A nanobody against a MarR family regulator

The surface covered by this nanobody was made of helices and adjoining loops on a MarR family transcriptional regulator from a Chloroflexota bacterium. All the structures and binding outcomes described here came from computation, and none was measured in an assay.

Target sequence: MPGQMYDPAIQRAVLEKLARWRQLPEGDLIGMLSPVERLRYRPEALDDLEWDGLIVARDAGDERVVSITEAGEAWLRQRGGIQSEGGGAA

Starting nanobody: QVQLQESGGGLVQAGGSLRLSCAASGSGGIINFVTWYRQAPGKQREWVATMNRRGMEFYASSVEGRFTLSRDNAKNTVYLQMNSLKPEDTAVYYCNLLYRKTEYWGQGTQVTVSS

Structure prediction before any mutation:
């Protein structure tokens, strides 16, 4: 059962990019990771995020497009520790 | 093949409580990824809350602290407990089950909160 977050730091980085740009082709998303993040990146991170409902991956013709969900945004706001509007996450 | 049935809506005074139910039947029968939406007249459908497969709960800011998800696996049902209801919570509430990449929708249940 693919349901475990494999690398929380990479999953947070992915969600942060998608929260900023809403939706990205998968290749663009990977290209926006830092060099260290790319070394740690594994395809399973997206599978786990999708399984948890934090992203949606959609076939858009000849590429896959990844979007953040409302639950993914709430994850960042509520427990991700990311800087939010107003300077703190609750 | 999965069928969802919402229930529990009604008319309630501001400050009151209601519990909505979303019961799944049909093959599979596992209600483990449920999202509640609501739609007021003349407005776009609004996300309310999600319970994912791990049992993690996520809420819209407008309902956080007032609404609570729960699940009864024996009844294959997810509940939305709505406390401290406000007139702006008035809407048709829909449950959505995501099962094997297919979304299933219930028919909706009306919640009306009078001041």

Residues are numbered sequentially along each chain, without an antibody numbering scheme. In the starting model, the binder's Phe33 in CDR1 and Asn52, Arg53 and Arg54 in CDR2 gathered around target Trp51, Asp52 and Gly53. Binder Trp47, Thr50, Phe58, Tyr59 and Glu64 lay along the target helix running from Glu70 to Gln78. Every substitution was in the binder, and each mutant was built on and compared with the baseline, the best design up to that point.

With Phe33Leu/Arg54Val, the nanobody was predicted to be a far weaker binder. Phe33 had rested on target Asp52 and Gly53, and Arg54 had formed a salt bridge with that aspartate. The mutant could not be placed reliably on the target. Valine cannot pair with a carboxylate, which offered a likely explanation, although the two substitutions were not separated.

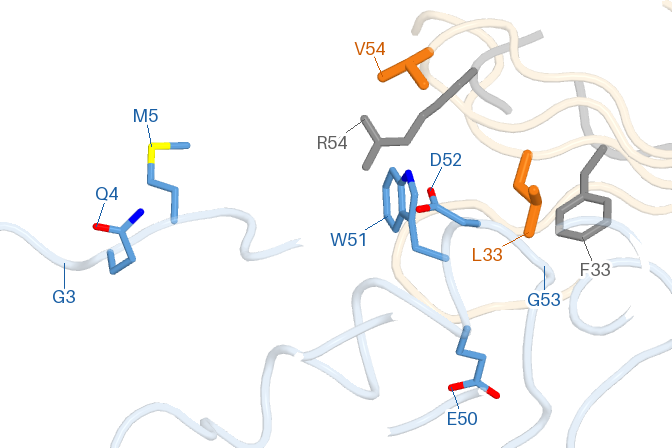
Phe33Leu/Arg54Val near target Trp51, Asp52 and Gly53, with old side chains in gray, new ones in orange and target residues in blue. In every panel, a dashed line is a polar contact in that particular model; only those that persist from model to model count as bonds in the text.

Introducing Phe33Leu/Glu57Leu improved predicted binding, and this mutant became the baseline. Leu33 kept the contact with target Gly53 but not Asp52, while CDR2 position 57 only grazed target Gln78 before and after. These contacts did not explain the gain. Since Leu33 was acceptable here, suspicion for the previous result fell on Arg54Val.

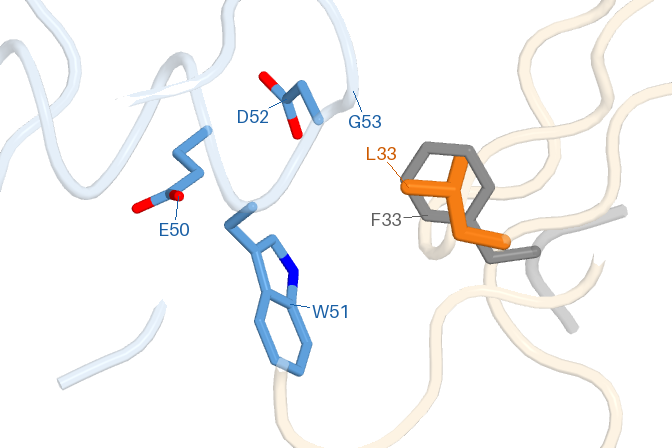
Phe33Leu beside target Trp51, Asp52 and Gly53.

For Leu33Lys/Arg54His, computed binding deteriorated sharply. Leucine's packing on target Gly53 and arginine's salt bridge to target Asp52 gave way to no dependable binding mode. Histidine is shorter than arginine and mostly neutral, so it was probably a poor partner for the acid, though the lysine may also have contributed.

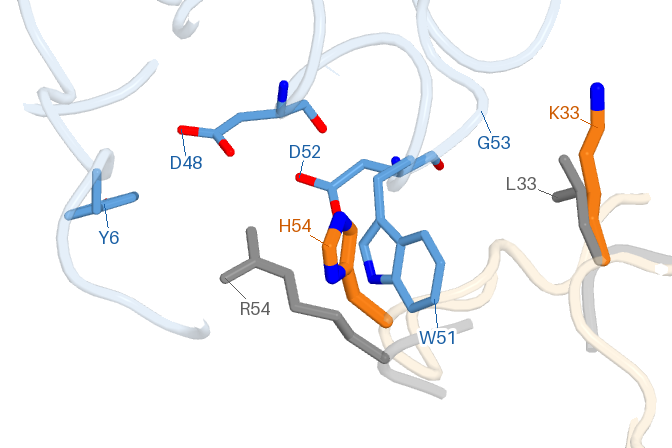
Arg54His and Leu33Lys laid onto the earlier design's pose, near target Asp48, Trp51, Asp52 and Gly53.

The Leu33Gln/Leu57Ile mutant was predicted to bind more loosely than the baseline. Gln33 merely brushed target Trp51, Asp52 and Gly53, while Ile57 remained as marginal to target Gln78 as leucine had been. A nonpolar side chain may have sat better against the exposed backbone at the glycine.

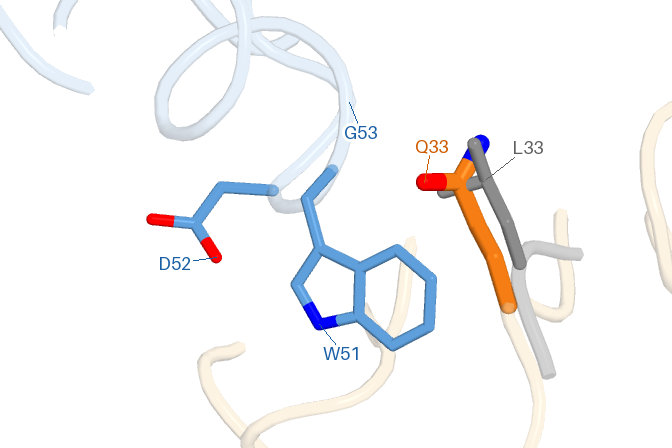
Leu33Gln next to target Trp51, Asp52 and Gly53.

In the Arg54Asp/Tyr59Phe mutant, modelled recognition of the target was much poorer, and no convincing complex emerged. Tyr59 had only skimmed target Ala74, Arg77 and Gln78 in this baseline. The likelier cause was the charge reversal, which replaced Arg54's salt bridge with an acid that would repel target Asp52.

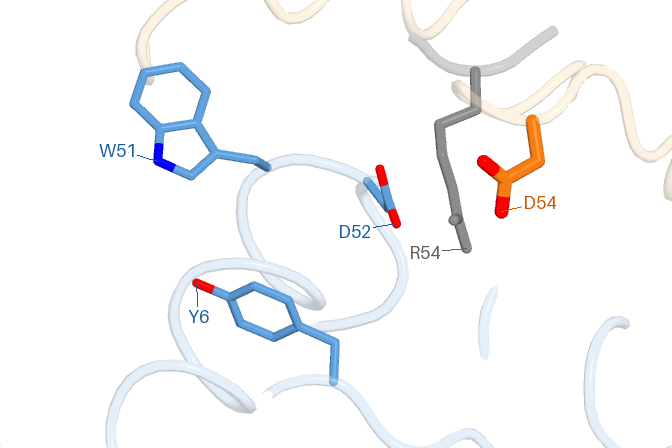
Arg54Asp with target Tyr6, Trp51 and Asp52.

Swapping in Asn52Lys/Tyr59Gln gave a far weaker predicted binder, again without a settled position on the target. Binder Asn52 had packed against target Asp52 and hydrogen bonded to its backbone. Lysine offered a complementary charge but may have been too long for that spot, and the effect of losing the lightly engaged Tyr59 ring could not be separated.

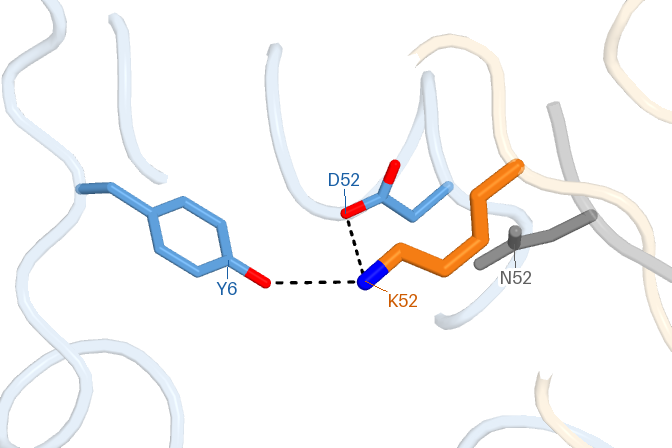
Asn52Lys with target Tyr6 and Asp52.

Thr50Ser/Arg53Lys severely impaired computed binding and left the pose uncertain. Thr50 had packed on target Ala71, and Arg53 had lain against target Trp51 while hydrogen bonding to its backbone. Both changes look conservative, but serine lacks threonine's methyl group and lysine lacks arginine's flat guanidinium, and either loss could have mattered.

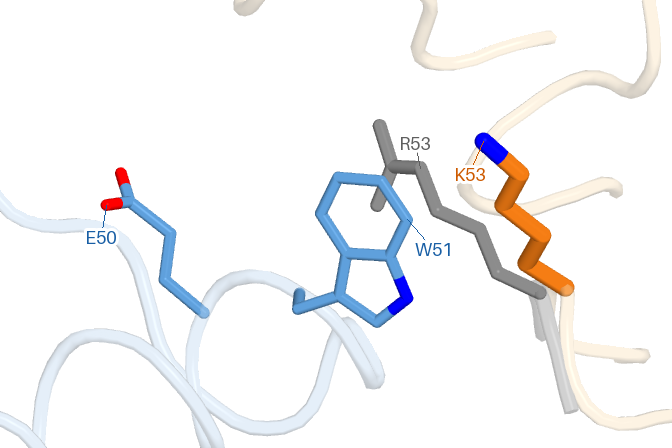
Arg53Lys beside target Glu50 and Trp51.

For Ile30Gly/Asn52Ser, predicted binding improved, and both substitutions were carried forward. CDR1 position 30 had no lasting target contact in either form. Ser52 hydrogen bonded to the side chain of target Asp52, where asparagine had bonded to the backbone. The backbone of binder Arg53 now also bonded to that aspartate, and binder Arg54 gained packing on target Gln4 and a salt bridge with target Asp48. The small serine may have let the loop settle closer, though the glycine could have helped indirectly.

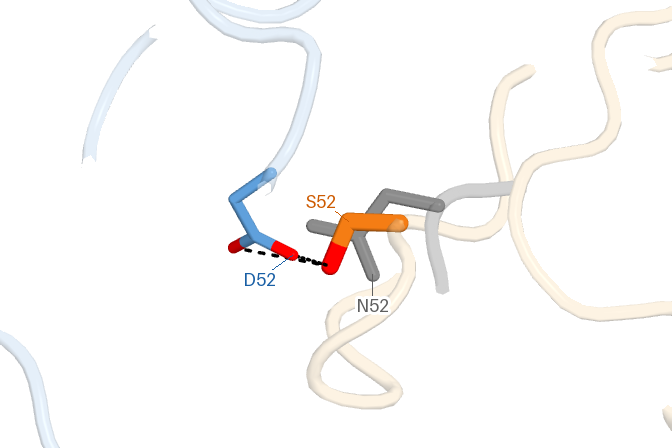
Asn52Ser next to target Asp52.

The Arg53Tyr/Arg54Ile mutant was expected to bind far more loosely than this new baseline, and it found no credible pose. Arg53 had lain on target Trp51, while Arg54 had reached the target's N-terminal backbone and paired with its Asp48 and Asp52. Neither tyrosine nor isoleucine could supply the positive charge that this acidic patch seemed to favor.

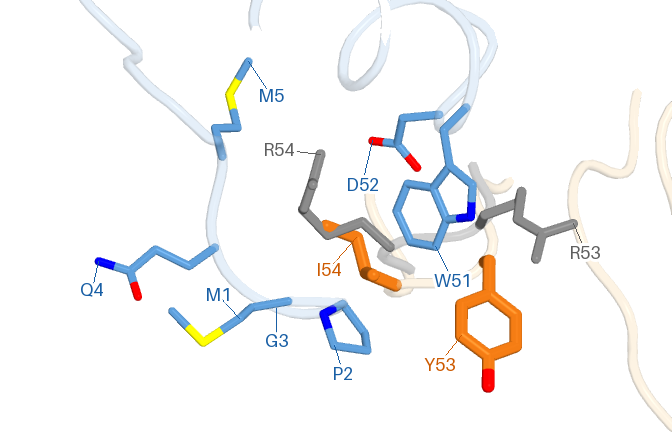
Arg54Ile and Arg53Tyr laid onto the earlier design's pose, near target Gly3, Gln4, Met5, Trp51 and Asp52.

In the Asn32Ala/Met56Trp mutant, modelled recognition was better, and it became the baseline. CDR1 position 32 made no steady contact before or after. In CDR2, Met56 had packed only on target Trp75, whereas the broad indole of Trp56 also reached target Met5 and Gly81. The pose shifted, binder Trp47 gained contact with target Ala71, and binder Leu57 packed on target Ile82 and formed a backbone-to-backbone hydrogen bond with it. The tryptophan plausibly helped engage that loop, although it was not tested alone.

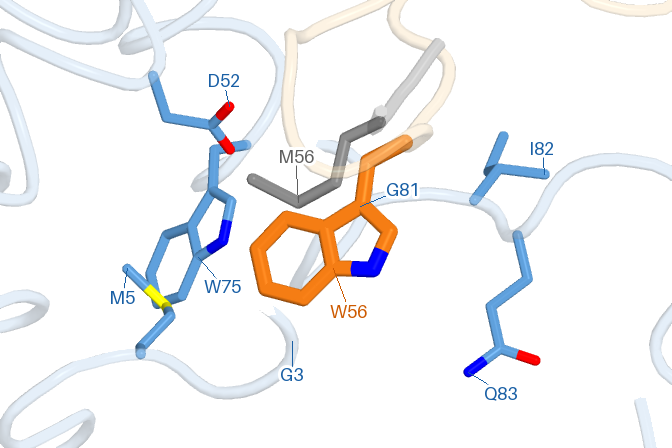
Met56Trp among target Met5, Trp75, Gly81 and Ile82.

With Thr50Asn/Arg53Leu, the nanobody was a far weaker predicted binder. The contacts of Thr50 with target Ala71 and of Arg53 with target Trp51 and Asp52 disappeared as the binder adopted a different pose. There Leu53 met target Asp28, and Asn50 brushed target Trp21, Gln23 and Leu24. These new contacts were probably a symptom of losing the original site.

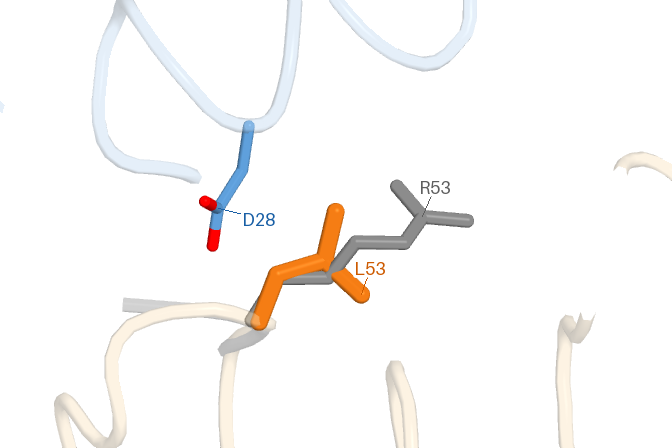
Arg53Leu beside target Asp28, with the old binder laid onto the new pose.

Introducing Gly29Asp/Ile31Leu impaired predicted binding. Neither CDR1 position touched the target consistently before or after, yet the backbone of binder Arg53 lost its hydrogen bond to target Asp52. An indirect effect on loop shape was possible, but the contacts did not establish one.

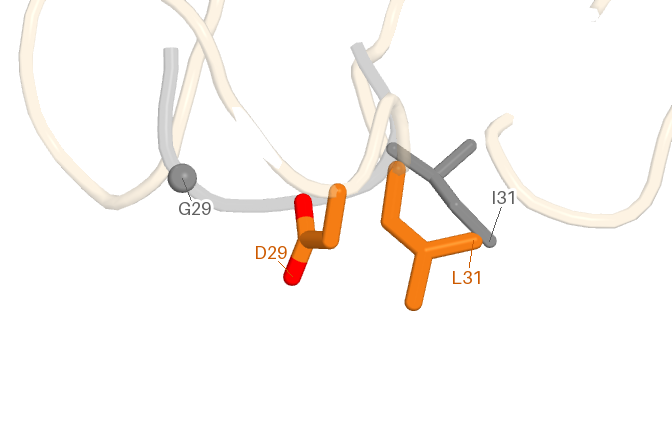
Ile31Leu and Gly29Asp, with no target residue close enough to be drawn.

For Leu33Val/Phe58Met, computed binding stayed about the same, and the baseline was kept. Val33 touched target Asp52 as well as Gly53. Met58 retained phenylalanine's packing on target Ala71, Ala74 and Trp75 but not on Leu54 or Gly81. In the shifted pose, binder Leu57 let go of target Ile82, and binder Trp56 traded target Gly81 for Pro2 and Arg79. Binder Arg54 also gained a backbone hydrogen bond with target Gly3, so gains and losses may have cancelled.

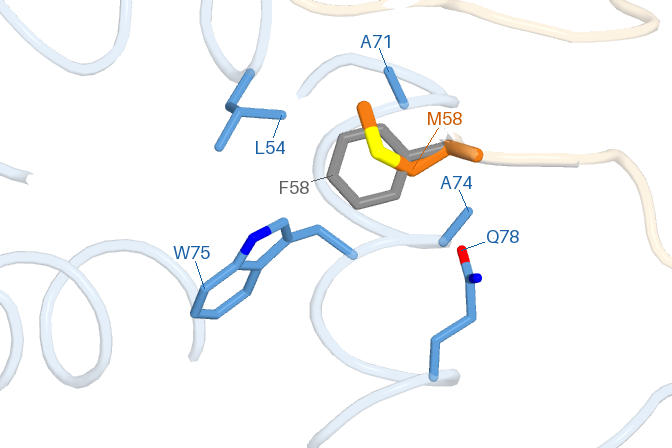
Phe58Met near target Leu54, Ala71, Ala74 and Trp75, with the old binder laid onto the new pose.

The Phe58Thr/Tyr59Trp mutant was predicted to bind much more loosely. Thr58 reached only target Ala74 and Trp75, a fraction of the patch that phenylalanine had covered. Trp59 kept a backbone hydrogen bond to target Arg77 and packed on Gln78, but lost tyrosine's backbone bond to that glutamine and its packing on target Ile82. Binder Leu57 lost its backbone pairing too. Threonine was probably too small for the hydrophobic patch, though the bulkier Trp59 could have shared responsibility.

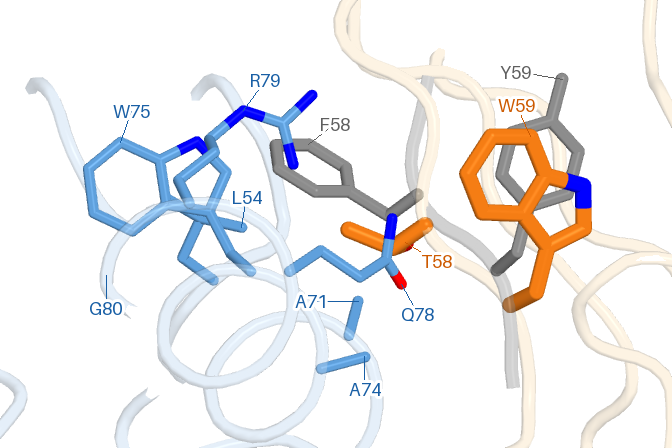
Phe58Thr and Tyr59Trp near target Leu54, Ala71, Ala74, Trp75 and Gln78.

In the Leu33Ser/Leu57Asn mutant, modelled recognition was far poorer, with no trustworthy placement of the binder. Leu33 had covered target Gly53, and Leu57 by now lay along target Ile82, Gln83 and Ser84. Smaller polar side chains at both sites presumably gave up too much nonpolar packing.

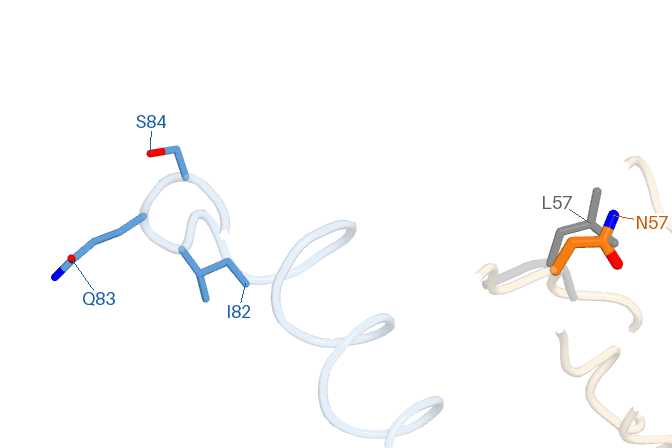
Leu57Asn beside target Ile82, Gln83 and Ser84.

Swapping in Ile31Leu/Trp56Glu produced a far weaker predicted binder. Position 31 again stayed clear of the target. Glu56 formed a salt bridge with target Arg79, but it gave up tryptophan's packing on target Met5, Trp75 and Gly81 and brought its charge close to target Asp52. Binder Leu57 also came away from target Ile82 and Ser84. The ion pair apparently could not make up for the repulsion and lost packing.

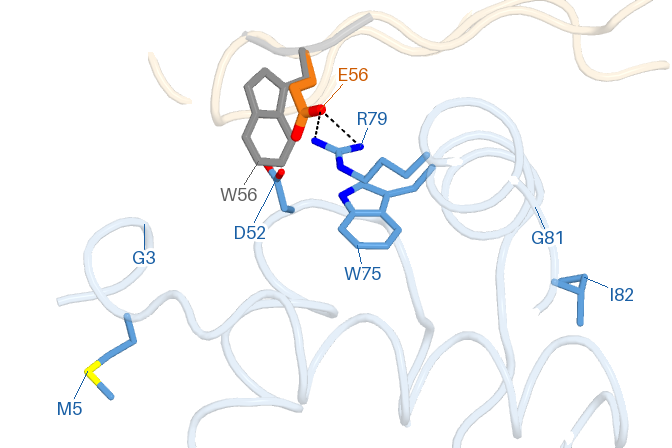
Trp56Glu among target Met5, Asp52, Trp75, Arg79 and Gly81.

Trp56Gln/Leu57Glu impaired computed binding. Gln56 hydrogen bonded to target Arg79 in place of the indole's packing. Glu57 kept the backbone bond to target Gln78 but lost leucine's hold on target Ile82 through Ser84. The decline was milder than in the mutant carrying Glu56, consistent with a neutral side chain avoiding repulsion from target Asp52, although the accompanying substitutions differed.

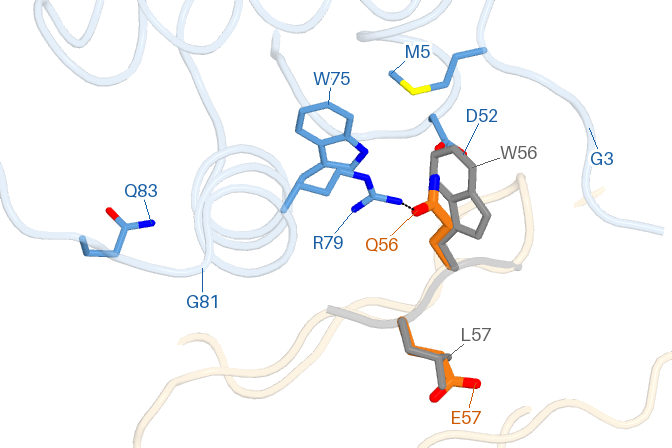
Trp56Gln and Leu57Glu near target Met5, Trp75, Arg79, Gly81 and Gln83.

The best design overall carried Ile30Gly/Asn32Ala/Phe33Leu/Asn52Ser/Met56Trp/Glu57Leu. It was predicted to bind far better than the starting nanobody, and its interface was modelled with confidence.

Final sequence: QVQLQESGGGLVQAGGSLRLSCAASGSGGGIALVTWYRQAPGKQREWVATMSRRGWLFYASSVEGRFTLSRDNAKNTVYLQMNSLKPEDTAVYYCNLLYRKTEYWGQGTQVTVSS

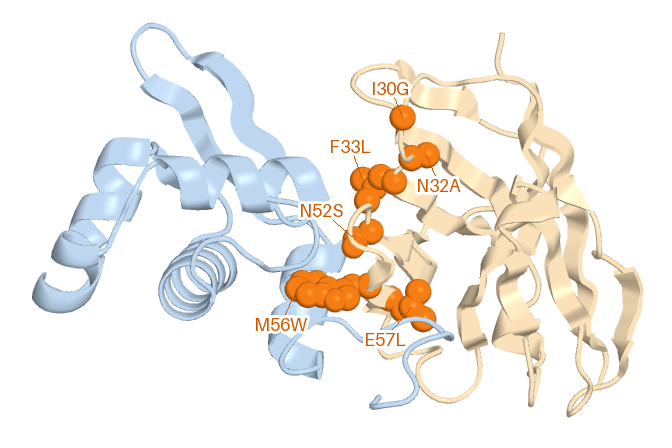
The whole final complex, with the target in pale blue, the binder in pale orange and side chains that differ from the start as orange spheres.

Taken together, the predictions favored a binder that used CDR2 to cover an acidic patch and a neighboring hydrophobic one. On the acidic side, they favored Arg54 against target Asp48 and Asp52, Arg53 on target Trp51, and a small hydrogen-bonding residue such as Ser52 beside target Asp52. Every mutant that replaced either arginine fared far worse, though always with a second substitution present.

On the hydrophobic side, they favored a large aromatic at binder position 56 against target Met5, Trp75 and Gly81, and leucine at 57 along target Ile82. Phenylalanine, or perhaps methionine, suited position 58 over target Ala71, Ala74 and Trp75, flanked by binder Trp47, Thr50 and Tyr59. Leucine or valine suited position 33 over target Gly53. The changes to avoid, by these models, were acids near target Asp52, a long side chain at binder position 52, and polar replacements at binder positions 33, 56, 57 and 58, even where they offered a new hydrogen bond or salt bridge.